# Mutating a minibinder against glutaredoxin

## The starting design

The starting design is a helical minibinder of 92 residues that rests two of its helices against glutaredoxin.

Target sequence: MQPVEIYSSPLCGFCHAAKRLLKQKGVNFSEINVLAQPARKSEMLKRANGRHTVPQIFVGKTHVGGYDELSALERAGKLDALLGK

Starting binder sequence: SRIKEIEQRMIFAKENGSEEASNRFEEEILKYAREGSEKEIDEAADLVVRLSDDEPTKSWIKYLKASKDKNFQLLSKFVRSKYRIKRILENQ

Structure prediction before any mutation:
Amino acid sequence: MQPVEIYSSPLCGFCHAAKRLLKQKGVNFSEINVLAQPARKSEMLKRANGRHTVPQIFVGKTHVGGYDELSALERAGKLDALLGK
Amino acid sequence: SRIKEIEQRMIFAKENGSEEASNRFEEEILKYAREGSEKEIDEAADLVVRLSDDEPTKSWIKYLKASKDKNFQLLSKFVRSKYRIKRILENQ
């Protein structure tokens, strides 16, 4: 199963929604708190091709995007396959 | 006013599911409270409780309480007090 990483902020409603969905899938994910670690926001910008909002979700080397993209994959029935389930 | 502008952006974010507008709301609230008087911090707390879901609100309280910034600590206290009242009224 590929590692899952989420760039997030504790104050971000969409971040909480993304984490809730990932938890429902039973996947372990690493949370990178860009509010607590401002240098990690610069890292996110580079990895996300200039996308500056949280959340940003990565599955292995694949940049999924934010909550909109994650939830769209779930609605399309494609999220489980991406996660390696 | 600035607080009204912040409120309108959050209402837009909620109505349209905009991640960018939601992120901007969070940043602007923190800036408003950081630079503000006690009155402005109270206004910011009111917006957070009125416009945020329960999970983000609890996260605001916890994160801001741990801050070294005195205005963020006060914001946490005000959000907690207003959130507690909201929960009491909803459980009536």

The binder's helix 2 runs along the target's Leu11, Cys12, Phe14, Thr53, Val54 and Tyr67, while helix 4 meets the target's Pro10, Leu11, His16, Arg20 and Leu35. All structures and outcomes here are computed, not measured. Each design mutates the binder and is compared with the baseline, the best design so far.

## L30K

With L30K in helix 2, the modelled interface deteriorates. The binder's Leu30 has no steady target contact, and the lysine variant cannot be placed with confidence, so contacts leave the loss unexplained.

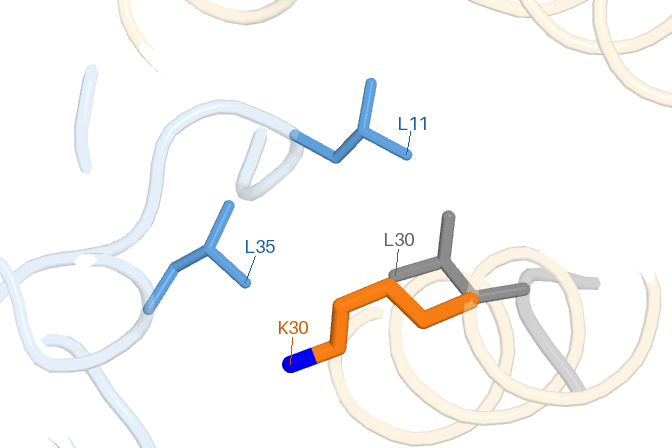
L30K near the target's Leu11 and Leu35, with the old side chain gray, the new one orange and target residues blue, as in all close-ups. Dashes in these pictures mark polar contacts in a single prediction; the description keeps to bonds found in a majority of the models.

## Y63A

Y63A, in helix 4, makes the modelled interface deteriorate sharply. Tyrosine packs against the target's Pro10 and Leu35. The variant's pose is uncertain, but a methyl group is probably too small to cover these nonpolar residues.

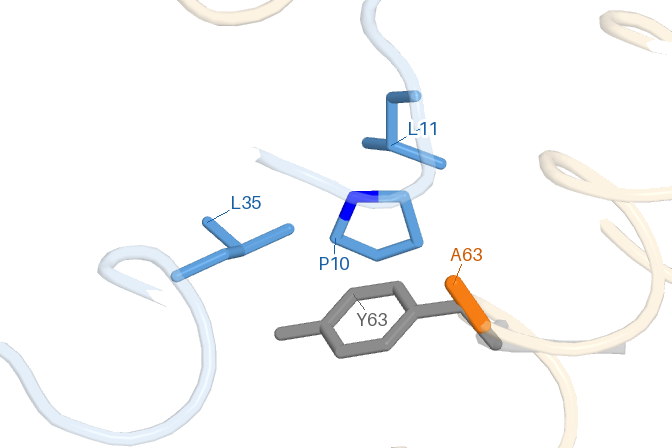
Y63A laid onto the earlier pose, with the target's Pro10, Leu11 and Leu35.

## E20L+N23H

The modelled interface deteriorates under E20L+N23H, both in helix 2. The original residues each lie against the target's Thr53, and the asparagine also hydrogen-bonds to the backbone of its Val54. No reliable pose emerges, and neither mutation can be singled out.

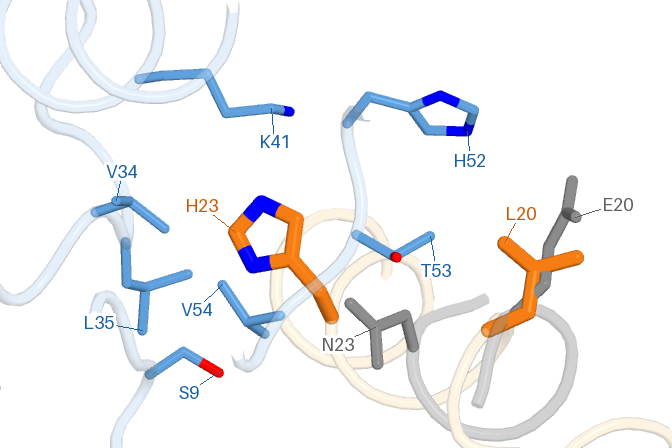
E20L+N23H with the target's His52, Thr53 and Val54.

## E19T

E19T, in helix 2, causes a large deterioration in the modelled interface. Glutamate touches the target's Phe14, Gly66 and Tyr67 and hydrogen-bonds to the backbone of its Tyr67 and Asp68. Threonine may be too short for those bonds, though its pose is doubtful.

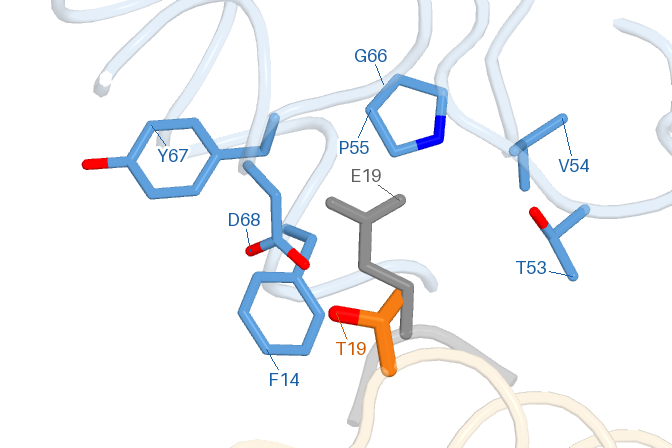
E19T laid onto the earlier pose, with the target's Phe14, Tyr67 and Asp68.

## W60F

With W60F in helix 4, the modelled interface improves greatly. Both rings pack against the target's Leu11, and the binder's Glu26 gains contact with the target's Leu35. The smaller ring may let the helices settle more snugly around these leucines. W60F enters the baseline.

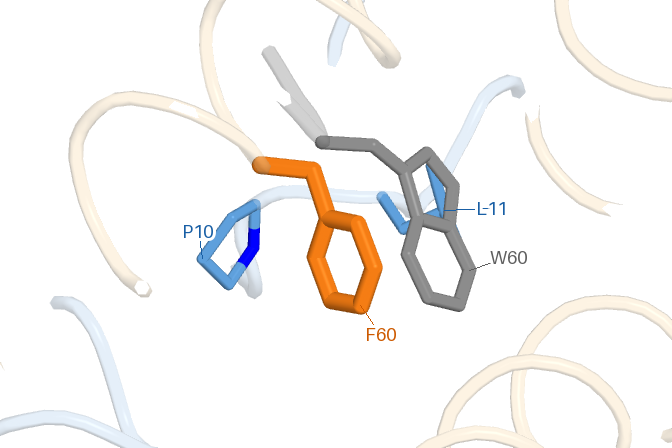
W60F with the target's Pro10 and Leu11.

## E55D+T57I

E55D+T57I, both in helix 4, improves the modelled interface. In the current baseline the binder's Glu55 rests on the target's His16, and aspartate does likewise. Position 57 only grazes the target's Leu11, before and after. These contacts neither explain the gain nor assign the credit. Both mutations are carried forward.

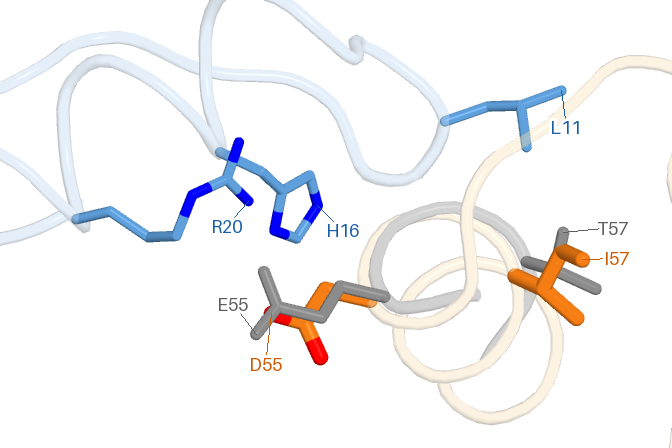
E55D+T57I with the target's Leu11, His16 and Arg20.

## N23Q

After N23Q, the modelled interface deteriorates. Glutamine keeps the hydrogen bond to the target's Val54 backbone and adds one to its His52 backbone, but no longer packs against its Thr53. The shorter amide apparently fits better, so an extra hydrogen bond need not be a gain.

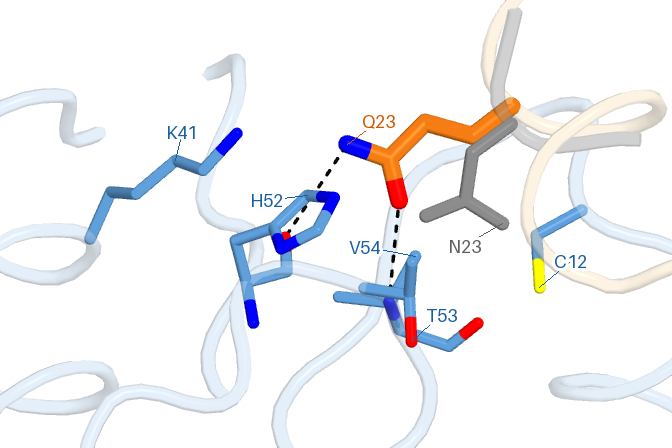
N23Q with the target's His52, Thr53 and Val54.

## N23Q+P56K

Combining N23Q with P56K in helix 4 makes the modelled interface deteriorate severely. Proline touches the target's Leu11 and His16, whereas lysine keeps only Leu11. Glutamine now merely packs against the target's Val54, and the binder's Glu19 loses its backbone bond despite new contacts elsewhere. Since N23Q alone costs less, P56K probably adds to the damage.

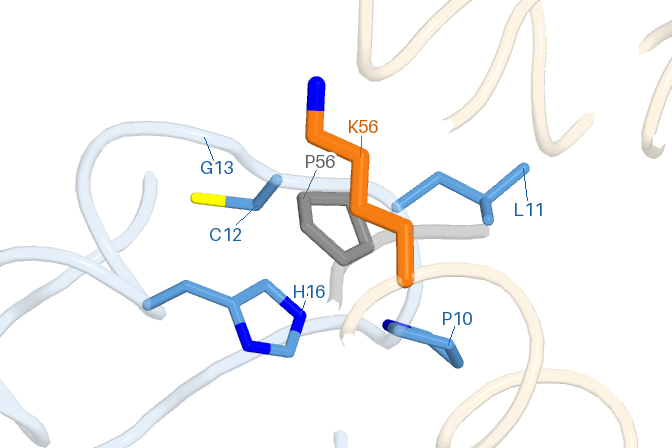
P56K with the target's Leu11 and His16.

## E19F

The modelled interface deteriorates markedly with E19F. The ring spreads over the target's Phe14, Thr53, Pro55, Tyr67 and Asp68, but cannot make glutamate's hydrogen bond to the Tyr67 backbone. That bond seems to outweigh both broader packing and relief from the target's negatively charged Asp68.

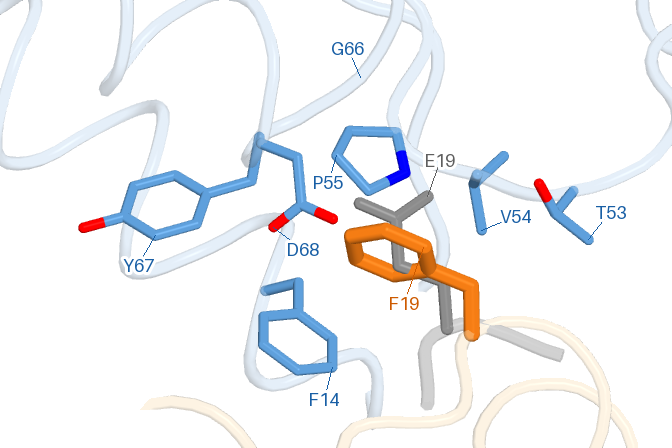
E19F with the target's Phe14, Pro55, Tyr67 and Asp68.

## E19W

E19W brings a steep deterioration in the modelled interface. Tryptophan leaves glutamate's site for the target's Leu11, Cys12 and Val54. The binder's Asn23 loses its contacts, and its Ser59 loses a hydrogen bond to the target's His16. The bulky ring appears to shift the whole pose.

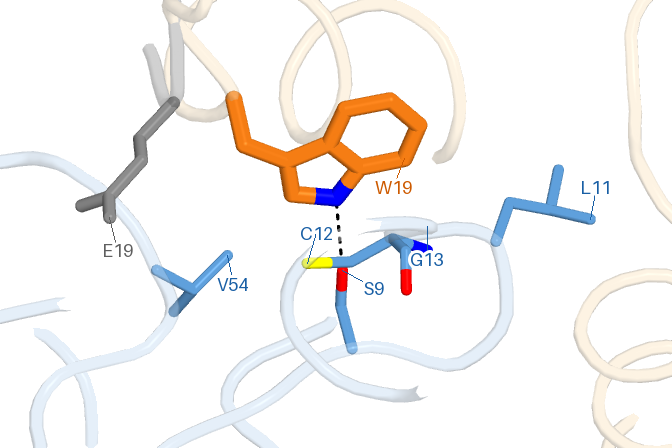
E19W with the target's Leu11, Cys12 and Val54, the old binder laid onto the new pose.

## E26L+Y63F

Under E26L+Y63F, in helices 2 and 4, the modelled interface deteriorates badly. Glutamate hydrogen-bonds to the target's Ser9 and Leu11 backbone and packs against its Leu11 and Leu35. Leucine cannot form those bonds, while phenylalanine lacks tyrosine's hydroxyl. The pose is unreliable, and either change could be responsible.

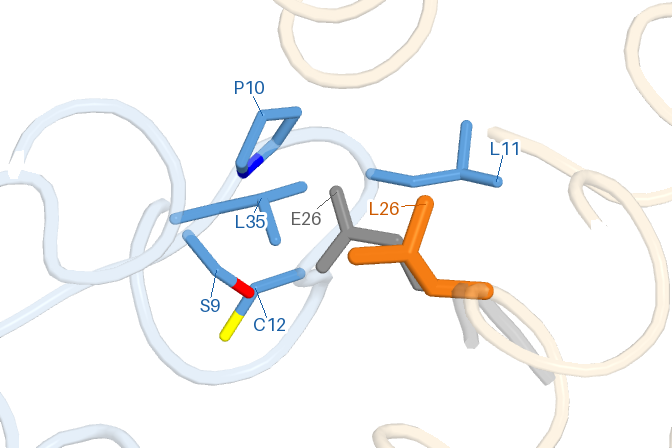
E26L with the target's Ser9, Leu11 and Leu35.

## S22K

S22K, in helix 2, makes the modelled interface deteriorate greatly. Serine sits against the target's Phe14, which lysine only brushes, and the binder's Glu19 loses its bond to the target's Tyr67 backbone. A long, charged side chain probably fits poorly in this close approach.

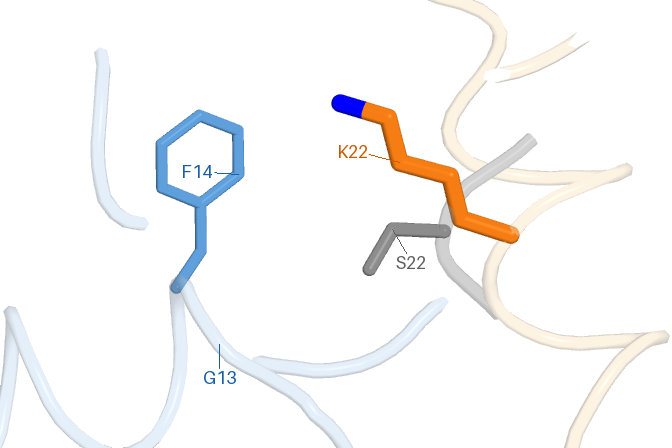
S22K with the target's Gly13 and Phe14.

## R9I

With R9I in helix 1, the modelled interface improves. Neither side chain makes steady contact with the target, so contacts offer no explanation, although an effect on the binder's own fold is possible. R9I joins the baseline.

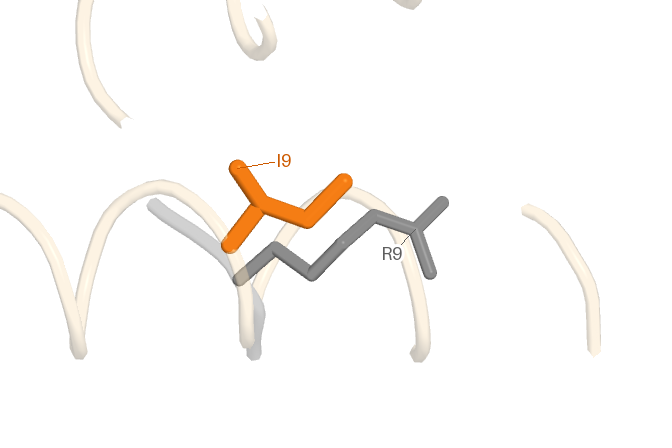
R9I, with no target residue close enough to be drawn.

## S59K

The modelled interface deteriorates with S59K in helix 4. Both residues touch the target's Pro10. Lysine trades serine's hydrogen bond to the target's His16 for a salt bridge with its Glu31, and approaches its Lys19. The lost bond and nearby positive charge may outweigh the bridge.

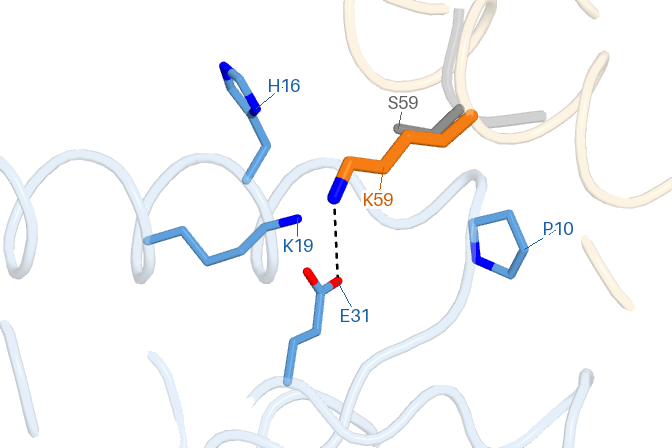
S59K with the target's Pro10, His16, Lys19 and Glu31.

## N23I

N23I leads to a large deterioration in the modelled interface. Isoleucine touches the target's Val54 but cannot hydrogen-bond to it, and loses contact with its Thr53. The binder's Glu19 also loses its backbone bond, and a salt bridge gained elsewhere does not compensate. Asparagine's size and polarity both seem to matter.

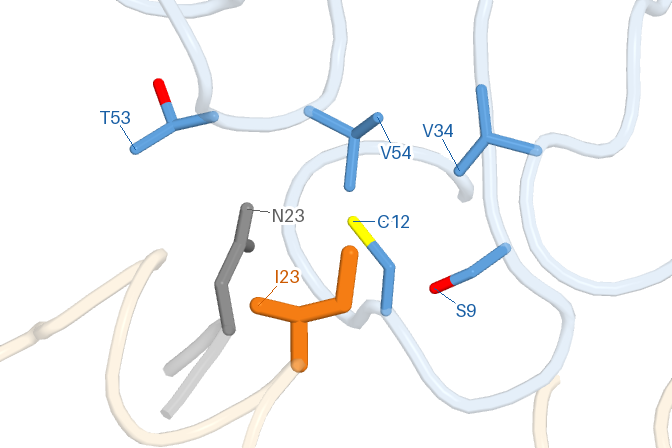
N23I with the target's Thr53 and Val54.

## E26V

With E26V, the modelled interface deteriorates sharply. Valine still touches the target's Leu11, but gives up contact with its Leu35 and the hydrogen bonds to its Ser9 and Leu11 backbone. As with E26L, the missing carboxylate is a plausible cause.

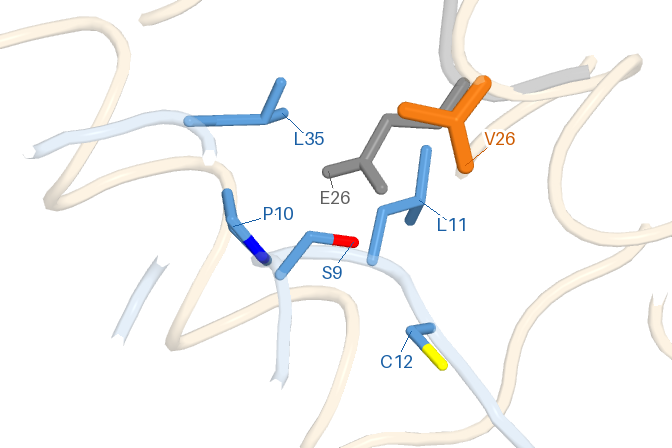
E26V with the target's Ser9, Leu11 and Leu35.

## The resulting design

The best design overall is R9I+E55D+T57I+W60F. Its modelled interface is confidently predicted and greatly improved over the start.

Final binder sequence: SRIKEIEQIMIFAKENGSEEASNRFEEEILKYAREGSEKEIDEAADLVVRLSDDDPIKSFIKYLKASKDKNFQLLSKFVRSKYRIKRILENQ

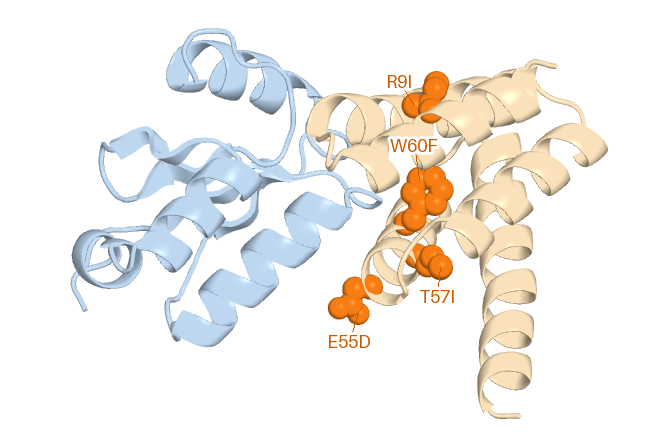
The final complex, with the target pale blue, the binder pale orange and side chains that differ from the start as orange spheres.

## What glutaredoxin wants from a binder

The predictions favor polar side chains that reach the target's backbone from helix 2. The binder's Glu19 bonds to the target's Tyr67 and Asp68, its Asn23 to the target's Val54, and its Glu26 to the target's Leu11, as well as to Ser9.

They also favor well-fitted nonpolar cover for the target's Pro10, Leu11 and Leu35, with binder phenylalanine rather than tryptophan at 60, tyrosine at 63 and probably proline at 56. Small serines suit binder positions 22 and 59, beside the target's Phe14 and His16. Ile9 and the Asp55 and Ile57 pair are favored for reasons the contacts do not reveal.

The models argue against hydrophobic replacements at binder positions 19, 23 and 26, a shorter residue at 19, a longer amide at 23, alanine at 63, and lysine at 22, 30, 59 and probably 56.